# Shaping a nanobody against a polyketide cyclase

How can one small protein surface suit both oily and charged neighbours? This site on a polyketide cyclase from Sphingomonadales places phenylalanines, isoleucines and a proline beside a helical stretch bearing histidine and arginines. All structures and changes in binding described here are computed predictions, not measurements.

Target: MRVSSVFEADPQRVWDLVRRSDTLDFVASPILAFHPHDGAFPETWAGGRYRASLRLFGIIPLGSQTIGIEFPEGAEGMVLRDNGSGHLAKTWDHWIFIRPAPGGRTHYTDRIDVAAGILTPFVLAFARFFYAHRQRRWRRLLRG

Starting nanobody: EVQLVESGGGLVQAGGSLRLSCVASGITSSSIATAWYRQPPGNERDWVATILFGIPFYADSVKGRFTVSRDNAKNTLYLQMNSLEPEDTATYYCWDGDYDIWGQGTLVTVSS

Co-folded model of the target and the binder:
């Protein structure tokens, strides 16, 4: 599944922000909240695995999620992968592609591979809504 | 383009009821997610209730007293608030998750 937007910001600014952990909180709000198990997330994502509790609408517990941050070697351009898993879905493999767009803008793509068994169609519908929401939140972030 | 306007707030005694409305303009289809939030005086905005894919969800503090519903033909989200308590005093906001927009809010004051 893919969701794409063109942002009115240069690709380096988007890349600097996407690597910040507080960007996750901002773009997921108010739909999902991530509470780190081991104190706080690092200010800037490093490659590694991070355990978090998910809450729907900030309150309803959805169980644990592993955030698996990778910076794929050999990837063309600015690419961040969250190879995640958790109680929401056994596979939540998330790729972010940040590429130049005409006029000094950014073509931003979320690619998500989801496996949730018989519930996969419902989880995909939520994911499409959620990542479209995240990209609208990105526009708000970039204006500030 | 898309705007949300809340109404139905006011002053009510404890144990009373109010029905809030949130009219959405500028949309042509039902939103996937719509919600009510509230901001008590001097506090942060708290989640109250959501309809997501037609399924209602409620904060524990309002379960059994509040009912969220939507009339898709009128693009209107409702919050029926029964058995009101002074702790329910807040400005109530509606939120549309498809557009990530908020209304201006409607004040509810519950007196003891």
């Amino acid at each position: 599944m893919r969701v794409s937007s063109v942002f009115e910001a240069d690709p380096q600014r988007v890349w600097d922000l996407v690597r910040r952990s507080d960007t996750l909180d901002f773009v997921a709000s108010p739909i999902l909240a991530f509470h780190p198990h081991d104190g706080a997330f690092p200010e800037t994502w490093a490659g590694g695995r991070y355990r978090a509790s998910l809450r729907l609408f900030g309150i309803i517990p959805l169980g644990s999620q592993t955030i698996g941050i990778e910076f794929p070697e050999g990837a063309e351009g600015m690419v961040l992968r969250d190879n995640g898993s958790g109680h929401l879905a056994k596979t939540w493999d998330h790729w972010i592609f940040i590429r130049p767009a005409p006029g000094g803008r950014t073509h931003y793509t979320d690619r998500i591979d989801v496996a949730a068994g018989i519930l996969t169609p419902f989880v995909l519908a939520f994911a499409r809504f959620f990542y479209a929401h995240r990209q609208r939140r990105w526009r708000r972030l970039l204006r500030g | 383009e898309v705007q949300l306007v809340e109404s139905g707030g006011g002053l009510v005694q404890a144990g009373g009821s109010l029905r809030l409305s949130c009219v959405a303009s500028g949309i042509t289809s039902s939103s996937i997610a719509t919600a009510w939030y509230r901001q008590p005086p001097g506090n942060e905005r708290d989640w109250v209730a959501t309809i997501l894919f037609g399924i209602p969800f409620y904060a524990d503090s309002v379960k059994g007293r509040f009912t969220v519903s939507r009339d898709n033909a009128k693009n209107t989200l409702y919050l029926q608030m029964n058995s009101l308590e002074p702790e329910d005093t807040a400005t109530y906001y509606c939120w549309d998750g498809d557009y990530d927009i908020w209304g201006q809010g409607t004040l509810v004051t519950v007196s003891s």

Numbering runs sequentially along each chain and follows no antibody scheme. At the start, the binder's CDR1 loop meets target F129, CDR2 lies against hydrophobic residues including target F57 and F126, and CDR3 reaches target P30 and the arginines. Each step edits the working design, meaning the best so far.

## Step 1: F57→H

Q: Is F57→H deleterious to binding?

A: Yes, it is predicted to be severely deleterious. Binder F57, in CDR2, rests against the target's own F57 and I60. With histidine, no reliable bound arrangement emerges, possibly because a smaller, polar ring suits this oily patch poorly. The binder keeps F57.

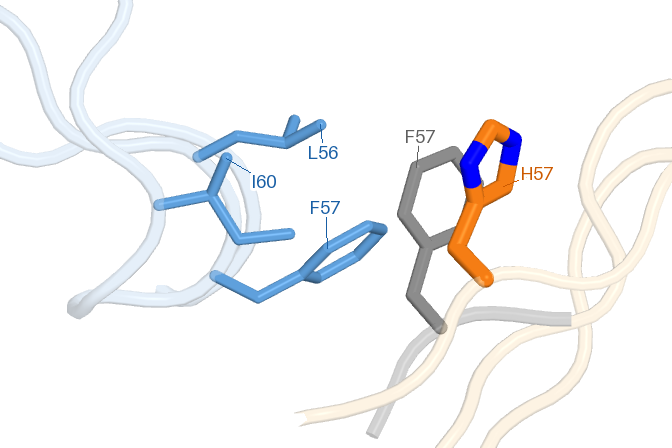
F57→H near target L56, F57 and I60, with the old side chain gray, the new one orange and target residues blue. Only one of the repeated predictions is pictured each time, with dashes for its possible hydrogen bonds; the discussion ignores those that don't recur across predictions.

## Step 2: W95→Y

Q: A colleague thinks W95→Y binds more poorly than the working design. Is that so?

A: No, it is predicted to bind more strongly. In CDR3, tryptophan touches target P30 and I31, while tyrosine keeps only P30. Binder G97 moves its backbone hydrogen bond from target R136 to H133, and binder D98 and D100 gain packing against target F129 and R137, respectively. The smaller ring may let the loop settle better. Y95 is carried forward.

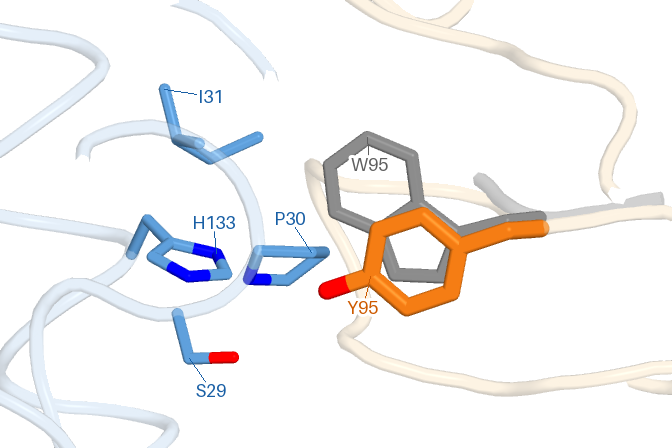
W95→Y near target S29, P30, I31 and H133.

## Step 3: Y99→E

Q: I'm deciding whether to order Y99→E. Does it bind better or worse?

A: Worse; predicted binding drops. Binder Y99 only grazes target R136, whereas glutamate forms a salt bridge with it. That pairing may not repay the cost of stripping water from the charges. Y99 stays.

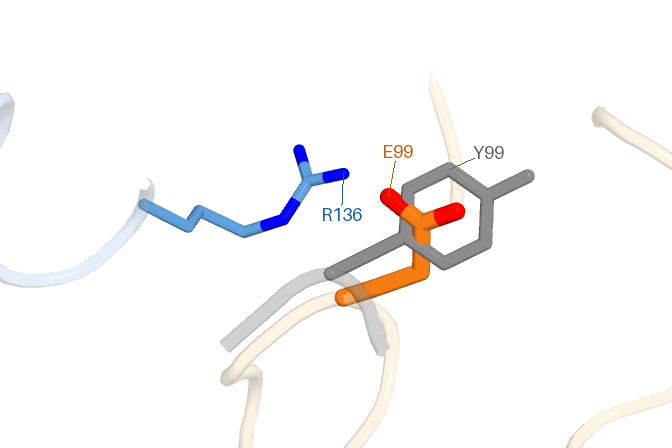
Y99→E beside target R136.

## Step 4: L52→F and Y95→N

Q: Would L52→F with Y95→N count as affinity-maturing?

A: No, the pair sharply erodes predicted affinity. The binder's L52 sits against target F57 and F126, and its Y95 against target P30, but the variant cannot be placed with confidence. Crowding in CDR2 or loss of the CDR3 ring could be responsible. Neither edit is kept.

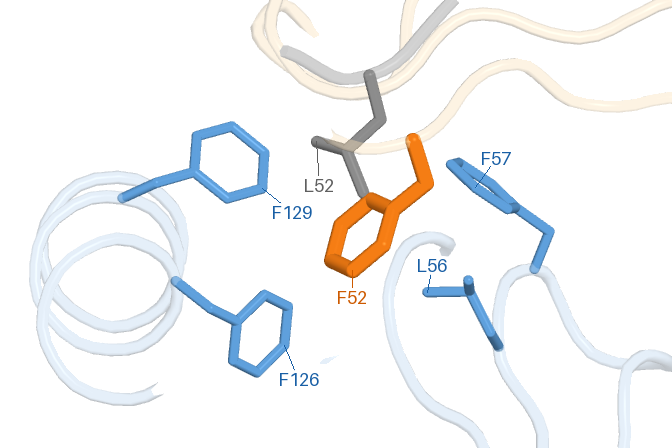
L52→F near target L56, F57, F126 and F129.

## Step 5: A33→M and I55→L

Q: Might A33→M with I55→L be expected to bind more poorly?

A: No, it is expected to bind far better. In CDR1, alanine touches only target F129, while methionine also reaches target I31 and F57. Its long, flexible side chain plausibly fills a hydrophobic gap. Binder position 55 makes no lasting contact before or after, although the edits are not tested separately. Both join the working design.

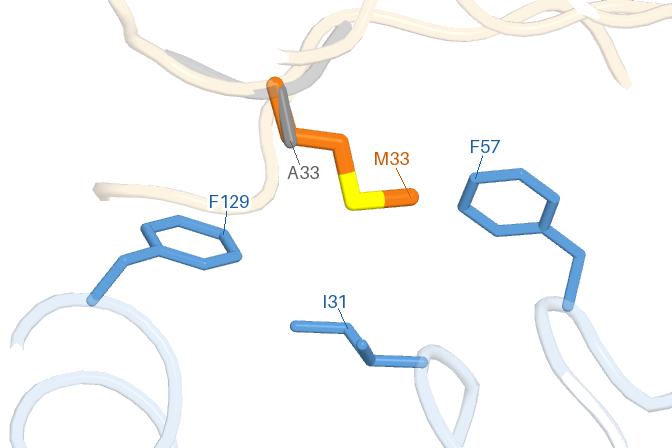
A33→M among target I31, F57 and F129.

## Step 6: F53→Q and Y99→D

Q: Is F53→Q with Y99→D deleterious?

A: Yes, the pair is predicted to be deleterious. Binder F53 lies against target A125 and F126; glutamine contacts target F122 and F126 and hydrogen-bonds to the F122 backbone. Binder D99 gains a salt bridge to target R136. These polar gains may not make up for the lost aromatic surface. Both edits are dropped.

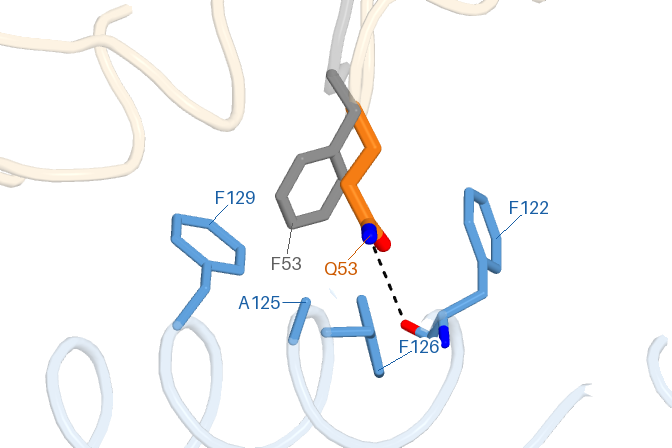
F53→Q near target F122, A125, F126 and F129.

## Step 7: M33→V and F57→V

Q: My colleague suspects that M33→V with F57→V weakens binding. Do you agree?

A: Yes, modelled binding is weaker. Binder V33 retains target F129 but loses target I31 and F57. Binder V57 loses target F57 and merely brushes I60, while binder L52 comes away from target F57 and F126. Valines seem too short to fill this region. The binder keeps M33 and F57.

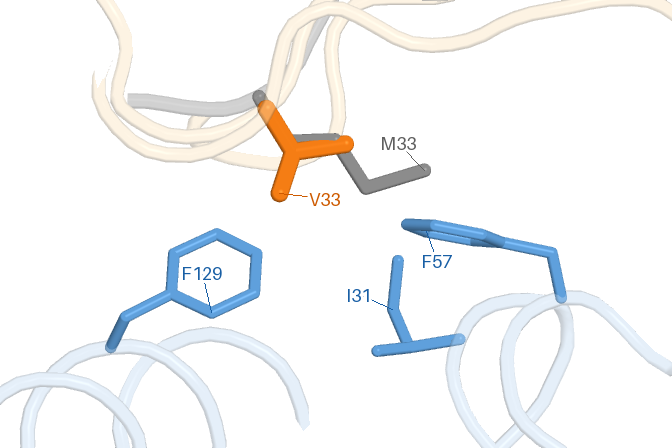
M33→V among target I31, F57 and F129.

## Step 8: T50→K and Y95→H

Q: Before I order T50→K with Y95→H, does it bind better or worse?

A: Much worse; predicted binding falls steeply. Binder T50 and Y95 touch target F57 and P30, respectively, and the variant yields no dependable complex. A long, charged lysine may be hard to bury there, though histidine could also contribute. The working design is unchanged.

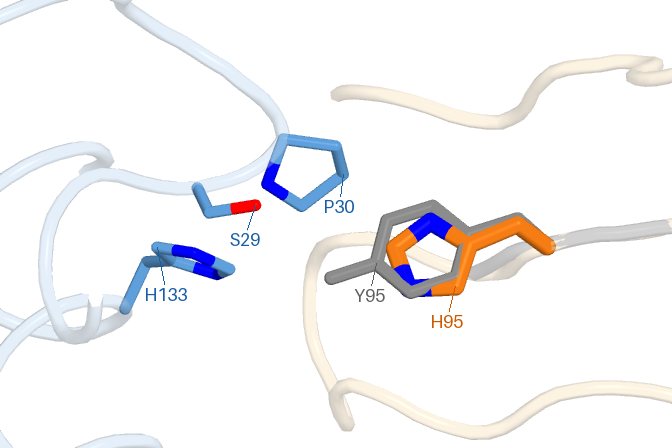
Y95→H, laid onto the earlier design's pose, near target S29, P30 and H133.

## Step 9: Y95→D and Y99→R

Q: Does Y95→D with Y99→R mature affinity?

A: No, computed affinity erodes greatly, and the new contacts are uncertain. Aspartate replaces the ring that covers target P30, and arginine puts positive charge where tyrosine skims target R136. Either could be unfavourable, and neither is retained.

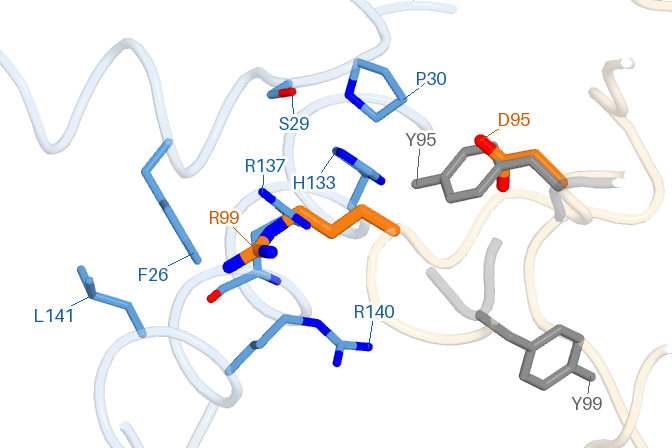
Y95→D and Y99→R, laid onto the earlier design's pose, near target P30, H133, R137 and R140.

## Step 10: T50→G and L52→G

Q: Should we expect poorer binding from T50→G with L52→G?

A: Yes, far poorer binding is expected. Both binder side chains contact target F57, and L52 also meets target F126 and F129. The variant has no clear placement, perhaps because glycines remove that packing and loosen CDR2. T50 and L52 stay.

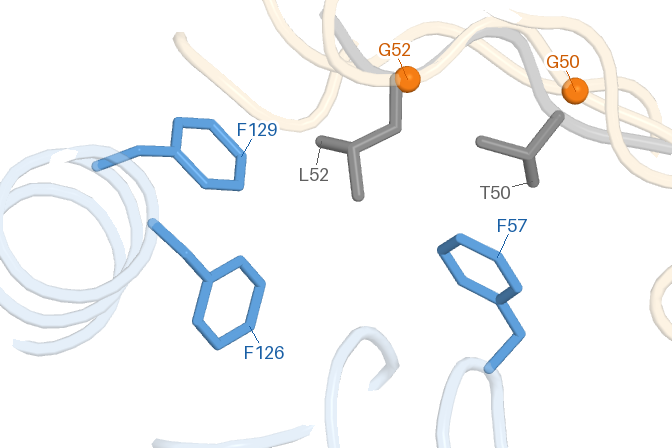
T50→G and L52→G, laid onto the earlier design's pose, near target F57, F126 and F129.

## Step 11: Y95→W

Q: Is Y95→W deleterious in the present working design?

A: Yes, the reversal is predicted to hurt binding. Tryptophan keeps target P30 and adds I31 and H133. However, binder L52 loses target F57, and binder G97 loses its backbone hydrogen bond to target H133. As step 2 suggests, the larger ring may gain contact at the expense of the wider fit. Y95 remains.

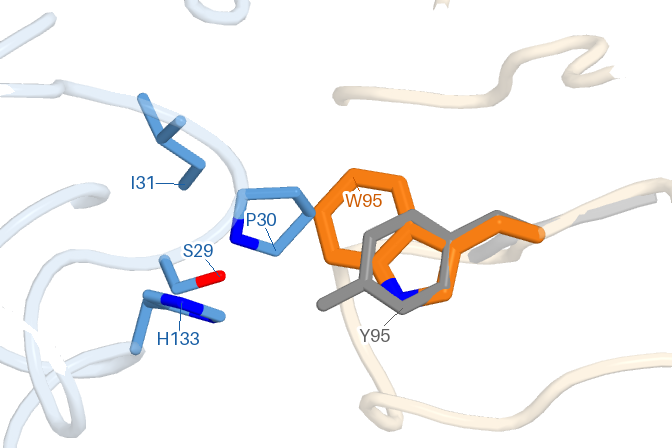
Y95→W near target S29, P30, I31 and H133.

## Step 12: I32→F

Q: I'm considering ordering I32→F. Is its binding better or worse?

A: Neither; predicted binding is about the same. Either CDR1 side chain leans on target F129, which binder F53 also touches in the variant. Extra bulk appears to offer little here, so the working design keeps I32.

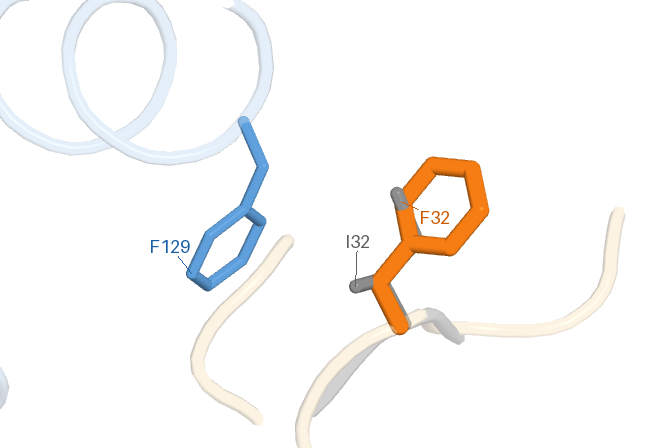
I32→F beside target F129.

## Step 13: F57→G and Y95→E

Q: Would F57→G with Y95→E be affinity-maturing?

A: No, predicted affinity falls heavily, and no convincing complex forms. Glycine removes the binder ring that lies against target F57 and I60, while glutamate brings charge to the position facing target P30. Both plausibly undermine nonpolar packing, and both are discarded.

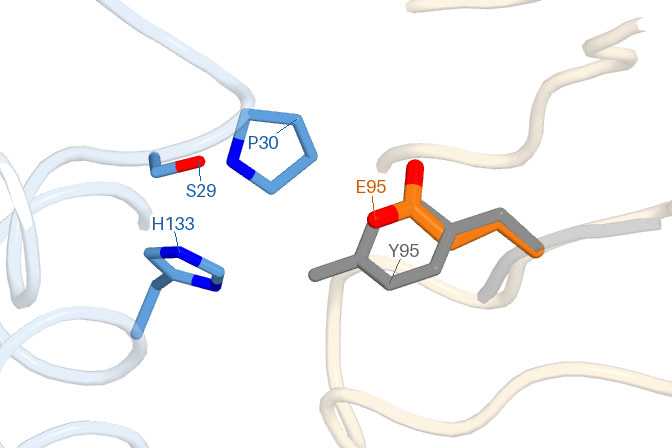
Y95→E, laid onto the earlier design's pose, near target S29, P30 and H133.

## Step 14: F53→Y and D100→W

Q: Might F53→Y with D100→W bind more poorly?

A: Yes, much poorer binding is expected. Binder D100 nestles against target H133, R136 and R137, forms salt bridges with R137 and R140, and has a backbone hydrogen bond to R140. Tryptophan cannot supply that charge, and tyrosine adds a hydroxyl to the ring facing target A125 and F126. The variant's placement is unresolved, and either edit may matter. Neither is adopted.

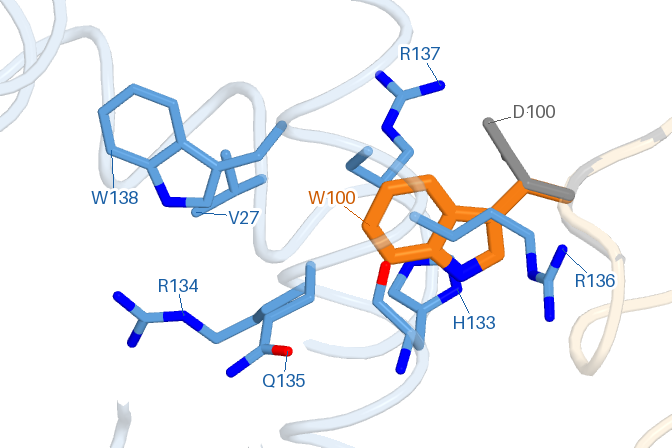
D100→W, laid onto the earlier design's pose, near target H133, R136 and R137.

## Step 15: I32→N and D98→N

Q: Is I32→N with D98→N deleterious?

A: No, it is predicted to be advantageous. Both binder positions still touch target F129, and N98 preserves the backbone hydrogen bond to target R136, which needs no side-chain charge. Binder F53 gains target F129, but it does so in step 12 without benefit, so the contacts do not explain the improvement. Both edits are kept.

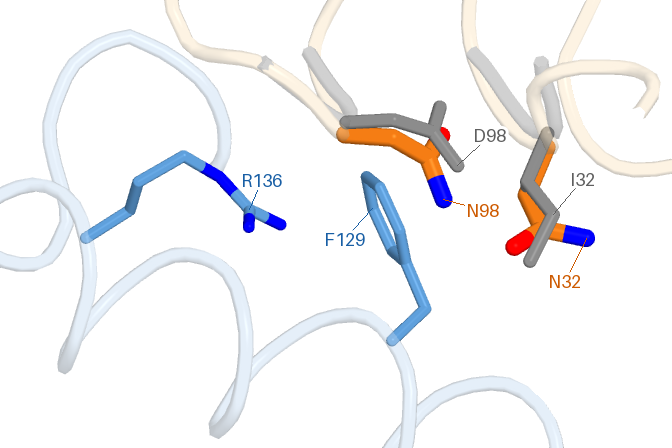
I32→N and D98→N near target F129 and R136.

## The design with I32→N, A33→M, I55→L, W95→Y and D98→N

This is the best design overall. It is predicted to bind far better than the start, with a confidently modelled interface.

Final nanobody: EVQLVESGGGLVQAGGSLRLSCVASGITSSSNMTAWYRQPPGNERDWVATILFGLPFYADSVKGRFTVSRDNAKNTLYLQMNSLEPEDTATYYCYDGNYDIWGQGTLVTVSS

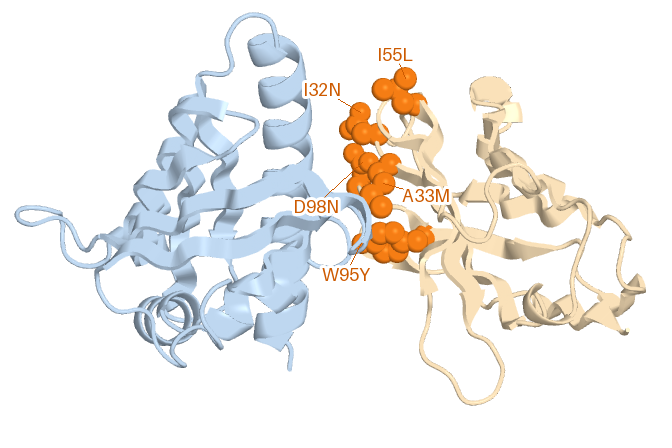
The final complex, with the target pale blue, the binder pale orange and side chains that differ from the start as orange spheres.

## What this target wants

The predictions favor a well-filled hydrophobic centre. The binder's M33, T50, L52 and F57, with framework W47, surround target F57, while aromatic binder F53 covers target A125, F126 and F129. Position 33 appears to suit a long, flexible, nonpolar side chain, 50 a small uncharged one, 52 a medium aliphatic one and 57 a nonpolar ring. At target P30, which binder Y37 also touches, position 95 does better with tyrosine than with tryptophan.

Along the charged helix, the favored design pairs acidic binder D100 with target R137 and R140, and uses backbone hydrogen bonds from binder G97 and N98. Binder position 32 accepts either polar or nonpolar side chains.

The predictions argue against shrinking the central side chains or making them more polar, and against giving up the binder's Y95 or D100, although much of that evidence comes from paired edits. They also disfavor an acid at binder position 99, even though it gains a salt bridge to target R136.